Nanobody substitutions against a Salipaludibacillus SRPBCC domain

The target is a ligand-binding SRPBCC domain-containing protein from Salipaludibacillus.

Target sequence: MFNLTFYYETIIDESLTEVWRFFQSTENLAQMTRLPKIAVLGDSNVYEGAKVHLRLNFLLLNFYWKGTISETVDGVYFIDEGEKLPWPIRSWQHVHTFKALSHNQTQMIDRISVSSFLPSRIMTIGLTMMFSNREKYLHHYFN

Starting nanobody, numbered sequentially along the chain: EVQLVESGGGVVQPGGSLRLSCVASRIDYILGDVAWYRQTPGNQRDWLATIFDPDIKYYADSVKGRFTVSRDNAKNTVYLQMNSLRPEDTALYYCRDSFRGYWGQGTLVTVSS

Predicted starting complex, target first:
């Protein structure tokens, strides 16, 4: 069992209002991820108490992810917590934070606290790749 | 089951200061991310401030510059320092453990003019 706290910063050339609006739908969050491919099963709105149910596709394999949006502070942050996670993930907490750097530039800081059977180095590499790809998507989307 | 316990509320005059404390009911429960809220009768709880581990802080515009959230890990305690208090700050103040969603029962702050 390995524990990791992972941080990733993304600077987006868009207003806090527009960036926040984009992140209020898990469909939009799913679209940012190329591997695994993510399908939202059910309610895609982000609000405190919302259930998040995802299908994660790794080529020939499907895995299912159930979580909850445990806290939302409008225009500042929201947190998702894993409830039923696919092996090898044992626990997951993702803090999404947003801060205006200017009227047209937003800082995002993501903190992920994860426990898994994967060594922390392997998990770090995977998360770095996932967020790097997400960052490229967001820069293109808001360009 | 864990409950959070707020303390430090009371009656102060406008311009005064109070420091609220937030602890867990169980000694073995380590406080991590903690948010402060307040509520007046008939209204929804208003978010005030959040401290994320290790020491990242966010504030509502209404209290920015007057309120400071902090932690003392040795005492497993989170504080809300409230300065330059105004009558509109009169409310029941709650802390919340953002990780598990535990709430306290609240501590009353009254700012009388």
């Amino acid at each position: 069992m390995f524990n990791l706290t992972f941080y990733y910063e993304t600077i987006i050339d868009e207003s806090l209002t527009e960036v926040w609006r984009f992140f209020q739908s898990t469909e939009n969050l799913a679209q940012m991820t190329r591997l695994p491919k993510i399908a939202v099963l059910g309610d895609s709105n982000v609000y405190e108490g919302a259930k998040v149910h995802l299908r994660l596709n790794f080529l020939l394999l499907n895995f299912y992810w159930k979580g909850t949006i445990s806290e939302t502070v409008d225009g500042v942050y929201f947190i998702d917590e894993g409830e039923k996670l696919p092996w090898p993930i044992r626990s997951w907490q993702h803090v999404h934070t947003f801060k205006a750097l200017s009227h047209n530039q937003t800082q995002m800081i993501d903190r992920i606290s994860v426990s898994s059977f994967l060594p922390s180095r392997i998990m770090t590499i995977g998360l770095t790749m996932m967020f790097s790809n997400r960052e490229k998507y967001l820069h293109h989307y808001f360009n | 089951e864990v409950q959070l316990v707020e303390s430090g509320g009371g009656v102060v005059q406008p311009g005064g200061s109070l420091r609220l404390s937030c602890v867990a009911s169980r000694i073995d429960y380590i406080l991590g991310d903690v948010a402060w809220y307040r509520q007046t009768p008939g209204n929804q709880r208003d978010w005030l401030a959040t401290i994320f581990d290790p020491d990242i802080k966010y504030y509502a515009d209404s209290v920015k510059g007057r309120f400071t959230v902090s932690r003392d890990n040795a005492k497993n305690t989170v504080y809300l320092q409230m300065n330059s208090l105004r009558p509109e700050d009169t409310a029941l103040y709650y802390c919340r453990d953002s990780f598990r969603g535990y709430w306290g029962q609240g501590t009353l702050v009254t700012v009388s003019s």

All structures and binding effects described here are computed, not observed in experiments.

Q: Is predicted binding enhanced by the nanobody substitutions I56T in CDR2 and S98N in CDR3?

A: No, diminished. In the starting design, Ile56 grazes target Tyr7 and Ser98 hydrogen-bonds to target Glu71. The candidate cannot be placed reliably. The longer asparagine may fit that hydrogen bond poorly, but neither substitution is tested alone. The starting design remains the current lead.

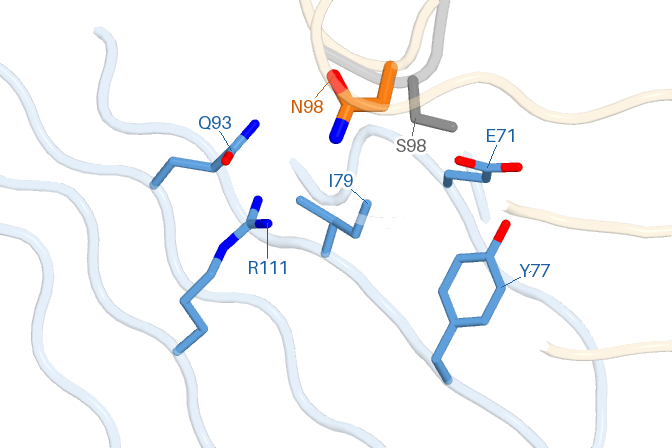
S98N near target Glu71, Tyr77 and Ile79, with the old side chain gray, the new one orange and target residues blue. These views use one predicted model apiece and draw its polar contacts as dashes; the discussion ignores those that don't recur across predictions.

Q: What do G32I in CDR1 and D53F and Y58F in CDR2 do to predicted affinity?

A: They raise it. Phe58 gives up tyrosine's hydrogen bond to target Thr97 but lies against target Val76, Thr97 and now Lys99, suggesting that the ring matters more than the hydroxyl. Ile32 brushes target Arg111, where glycine had no lasting contact. Position 53 keeps its backbone hydrogen bond to Arg111 but loses the one to target Tyr7, while the nanobody's Phe99 gains one to target Gln93. All three substitutions enter the current lead and share the credit.

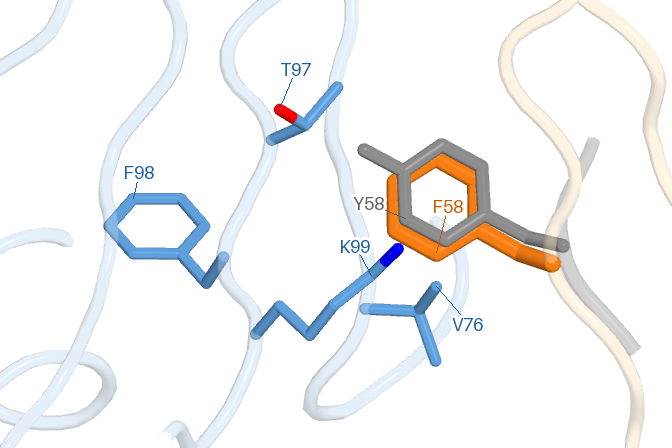
Y58F beside target Val76, Thr97, Phe98 and Lys99.

Q: With D33Y in CDR1 and F52V in CDR2, would you expect a stronger or weaker binder?

A: Much weaker, in the prediction, with no dependable binding pose. In the current lead, Asp33 forms a salt bridge with target Arg111, and Phe52 covers target Tyr77, Ile79, Val95 and Thr97. Tyrosine lacks the charge, and valine is probably too small for that largely hydrophobic patch.

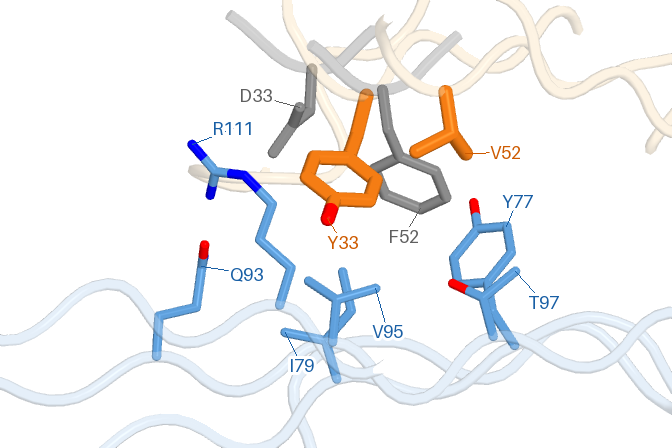
F52V and D33Y among target Tyr77, Ile79, Val95, Thr97 and Arg111.

Q: Would swapping the current lead for a candidate with D33S, T50I and F99S improve predicted binding?

A: No, it is a large setback, and the modelled placement becomes uncertain. Ser33 cannot supply a charge for target Arg111. In CDR2, isoleucine removes the hydroxyl of Thr50, a hydrogen-bond partner of target Tyr77. In CDR3, Ser99 lacks the ring that rests on target Gln93. Any of these losses could contribute.

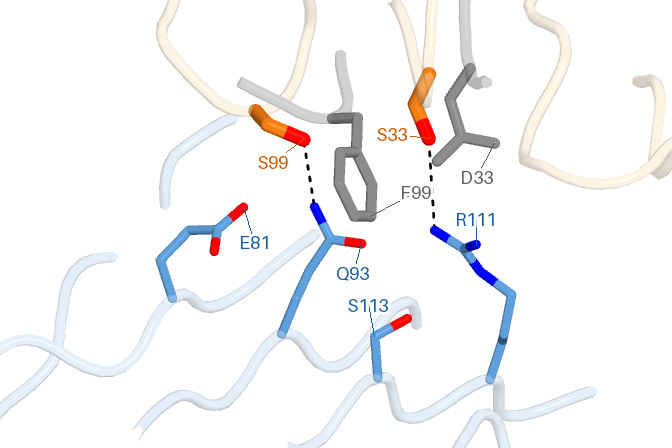
F99S and D33S near target Glu81, Gln93, Arg111 and Ser113.

Q: Should the candidate with F53V and F99L be considered a predicted downgrade from the current lead?

A: No, it is essentially a lateral move. Val53 keeps the hydrogen bond to target Arg111 and adds one to target Tyr7. Both use its backbone, which may explain why the side chain can vary. Leu99 only skims target Glu81 and Gln93, losing phenylalanine's closer fit and backbone bond to Gln93. The effects may be small or may cancel, and the current lead stays.

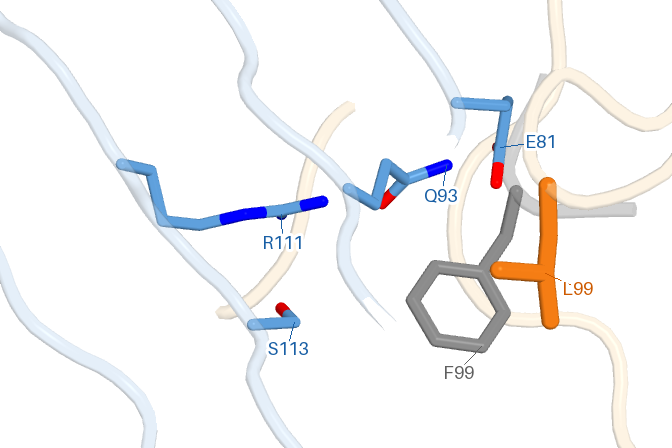
F99L near target Glu81, Gln93, Arg111 and Ser113.

Q: Do D33E, K57D and R96K together enhance modelled binding?

A: No, it is sharply diminished, and no convincing pose emerges. In the current lead, CDR3's Arg96 forms salt bridges with target Glu48 and Glu71 and hydrogen-bonds to the backbone of target Ser70. Lysine keeps the charge but lacks arginine's broad, branched tip. Glu33 likewise keeps its charge but lengthens the partner of target Arg111. Geometry may therefore matter as well as charge, although reversing the charge of CDR2's Lys57, which grazes target Lys99, complicates that inference.

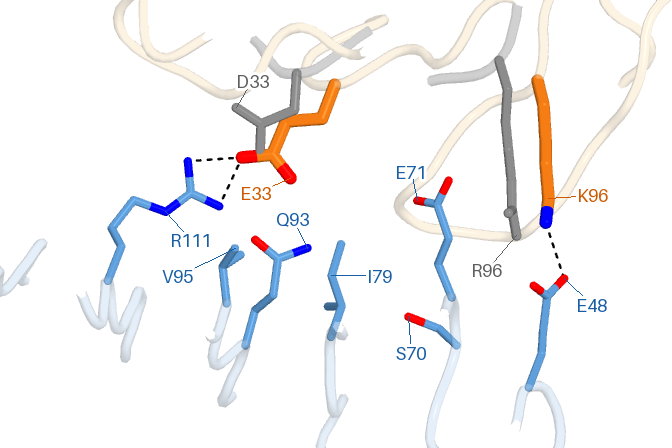
R96K and D33E with target Glu48, Ser70, Glu71 and Arg111.

Q: What happens to computed affinity with F52T, I56L and F58L, all in CDR2?

A: It falls steeply, leaving the nanobody's position unresolved. Ile56 has only a glancing contact with target Tyr7 to lose. The likelier cause is removing the rings of Phe52 and Phe58, which together cover the target's strands from Val76 and Tyr77 across to Val95 and Thr97.

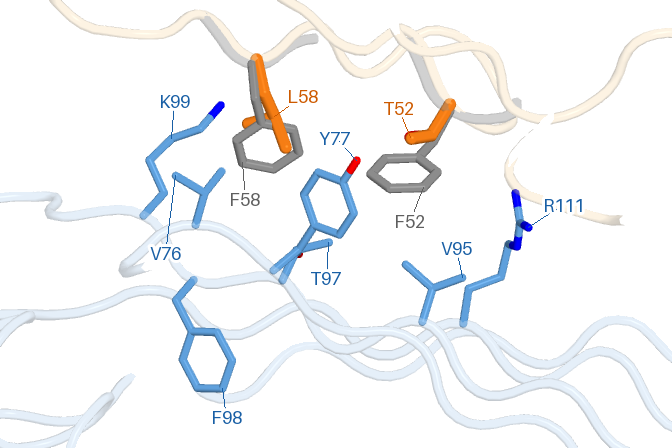
F52T and F58L laid onto the earlier design's pose, near target Val76, Tyr77, Val95 and Thr97.

Q: If I32K, F53D and F58Y were made, would the predicted binder be stronger or weaker?

A: Weaker. Positions 53 and 58 revert to their starting residues, restoring hydrogen bonds to target Tyr7 and Thr97. However, Tyr58 loses contact with target Lys99, and the nanobody's Phe99 loses its backbone bond to target Gln93. Lys32 drops isoleucine's light contact with target Arg111, perhaps through charge repulsion. Regaining hydrogen bonds does not guarantee a better design.

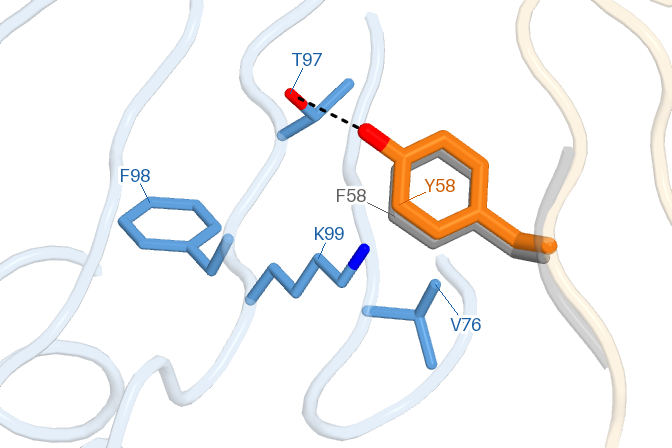
F58Y beside target Val76, Thr97, Phe98 and Lys99.

Q: Would adopting A35I in CDR1 and F53L in CDR2 improve on the current lead's predicted binding?

A: No, this is a major setback. Ala35 lightly meets target Glu71 and Tyr77, whereas Ile35 presses against Glu71. The nanobody's Arg96 loses its own packing there, along with its bonds to target Glu48 and Ser70. Leu53 makes backbone bonds to target Tyr7 and Arg111, and Pro54 settles against Tyr7, so the more plausible problem is isoleucine crowding Arg96.

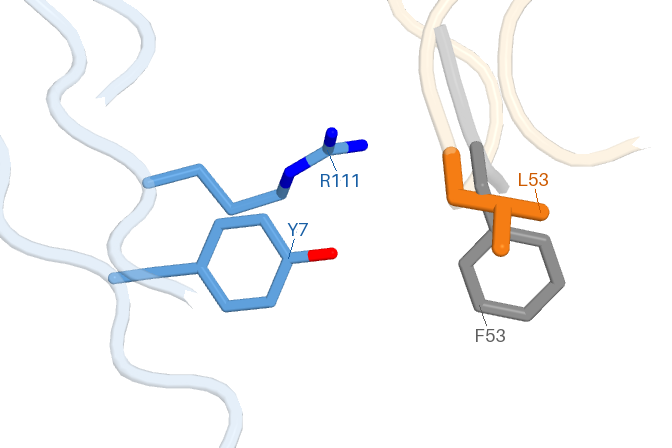
F53L beside target Tyr7 and Arg111.

Q: Is the combination of D33N and F58S a downgrade in the predictions?

A: Yes, a severe one, without a trustworthy pose. Asparagine resembles Asp33 in shape but cannot form its salt bridge with target Arg111. Serine removes the Phe58 ring from target Val76, Thr97 and Lys99. Both losses probably matter, but their shares cannot be separated.

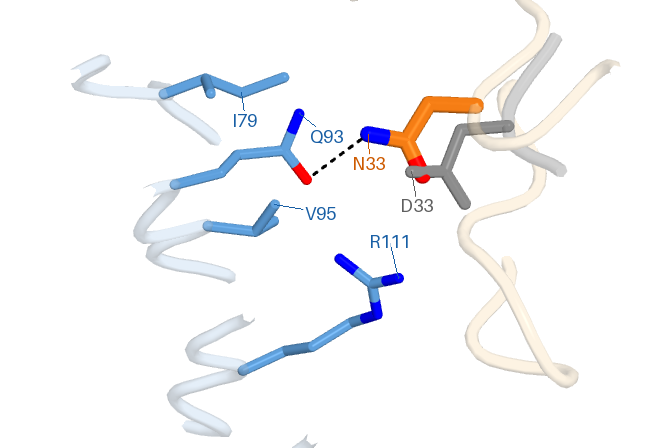
D33N near target Ile79, Gln93, Val95 and Arg111.

Q: Is computed binding enhanced by D28T and Y29D in CDR1?

A: Yes, enhanced. Neither position makes lasting contact with the target before or after, so their contacts do not explain the gain. An effect on loop shape is possible but unproven. Both substitutions join the current lead, in which the Phe53 backbone bonds to target Tyr7 as well as Arg111.

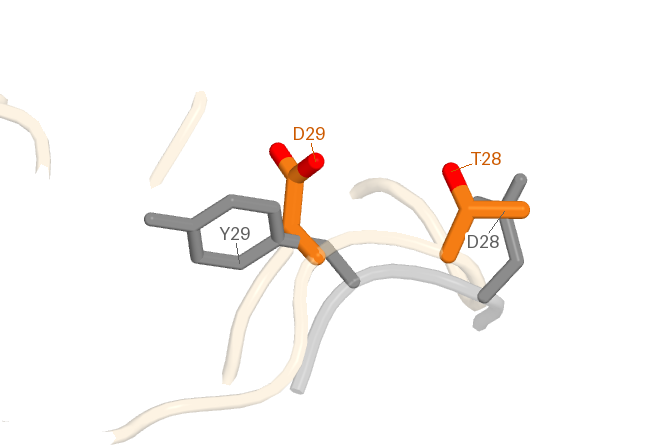
D28T and Y29D, with no target residue close enough to draw.

Q: What do P54V in CDR2 and R96H and F99A in CDR3 do to expected affinity?

A: They lower it greatly. The shorter, mostly neutral His96 only brushes target Glu71, losing arginine's salt bridges and its bond to target Ser70. Ala99 gives up the packing and backbone bond at target Gln93. Val54 grazes target Tyr7 just as proline does, so the CDR3 losses seem the likelier cause. Elsewhere, the nanobody's Trp47 slips off target Tyr77 and its Phe52 off target Thr97.

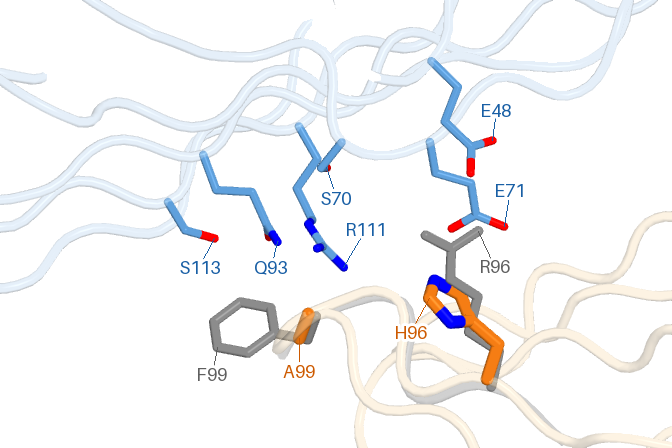
R96H and F99A near target Glu48, Ser70, Glu71 and Gln93.

Q: Would you expect F52I, P54Y and F99T to give a stronger or weaker binder?

A: Far weaker, as modelled. Ile52 keeps contact with target Thr97 but no longer reaches Tyr77, Ile79 or Val95. Thr99 retains the backbone bond to target Gln93 without the packing. Tyr54 lies more fully against target Tyr7 than proline does, and Phe53 now meets target Tyr7, Thr97 and Ile109. These additions apparently cannot offset the lost coverage, which also includes Trp47 on target Tyr77 and Phe58 on target Lys99.

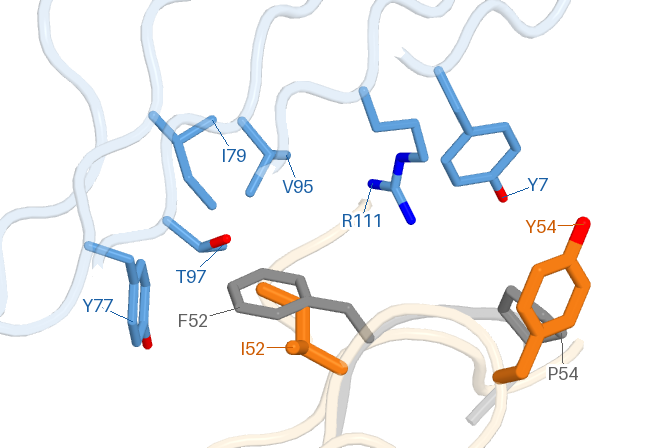
F52I and P54Y with target Tyr7, Tyr77, Ile79, Val95 and Thr97.

Q: Would switching to the candidate with F53T and I56A improve predicted binding?

A: No, it is a lateral change. Thr53 preserves the backbone bonds to target Tyr7 and Arg111, and Ala56 loses only a faint contact with Tyr7. Neither original side chain appears essential, and the current lead is retained.

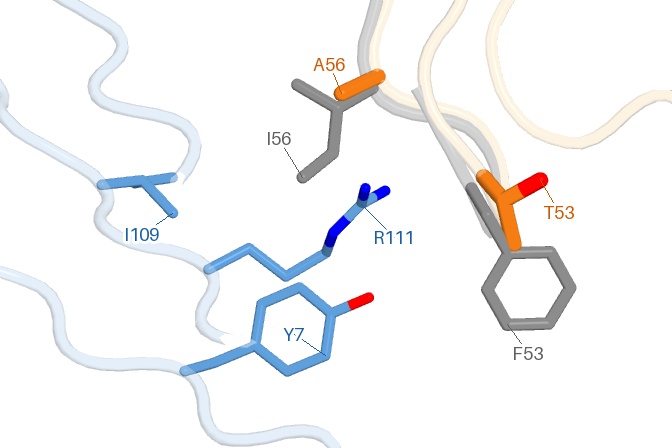
F53T and I56A near target Tyr7, Ile109 and Arg111.

Q: Should F53L with R96A count as a predicted downgrade?

A: Yes, a large one, and the nanobody adopts a different pose. Ala96 loses all of arginine's contacts with target Glu48, Ser70 and Glu71. Leu53 merely skims target Thr97, its backbone bonds gone. Since leucine makes those bonds in an earlier candidate, losing Arg96 is the likelier reason for the shift.

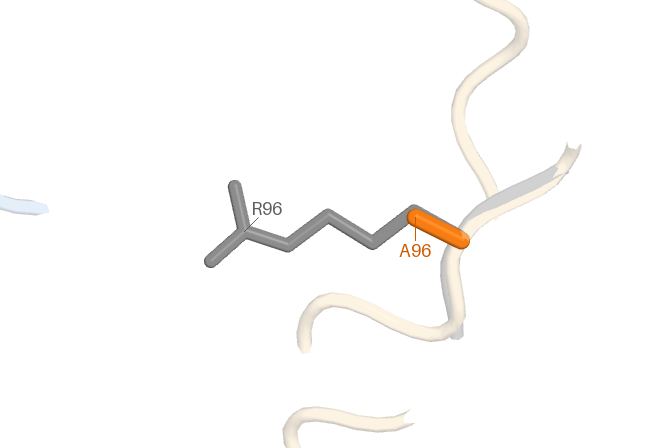
R96A, with the old binder laid onto the new pose and no target residue close enough to draw.

The best design overall carries D28T, Y29D, G32I, D53F and Y58F. Its predicted binding is far better than that of the starting design, with moderate confidence in the interface.

Final sequence: EVQLVESGGGVVQPGGSLRLSCVASRITDILIDVAWYRQTPGNQRDWLATIFFPDIKFYADSVKGRFTVSRDNAKNTVYLQMNSLRPEDTALYYCRDSFRGYWGQGTLVTVSS

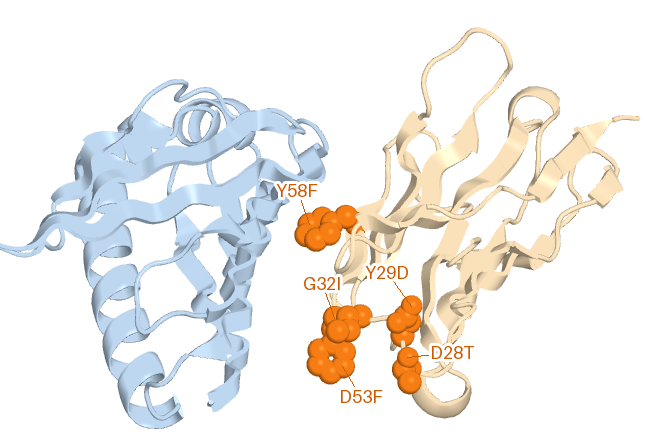
The final complex, with the target pale blue, the nanobody pale orange and side chains that differ from the start as orange spheres.

The predictions favor charged anchors combined with aromatic coverage of the target's strands: Asp33 facing target Arg111, Arg96 facing target Glu48 and Glu71, and Trp47, Phe52 and Phe58 over target Val73, Val76, Tyr77, Ile79, Val95 and Thr97. The best design also keeps hydrogen bonds from Tyr37 and Ser98 to target Glu71 and from Thr50 to target Tyr77, with Phe99 resting on target Gln93. Position 53 works mainly through its backbone and appears to accept varied side chains, while Thr28 and Asp29 are favored as a pair for unclear reasons.

Although these lessons come from combined substitutions, the predictions argue against replacing Asp33 or Arg96 even with similar residues, removing the rings at 52 and 58, putting small residues at 99, or adding bulk at 35.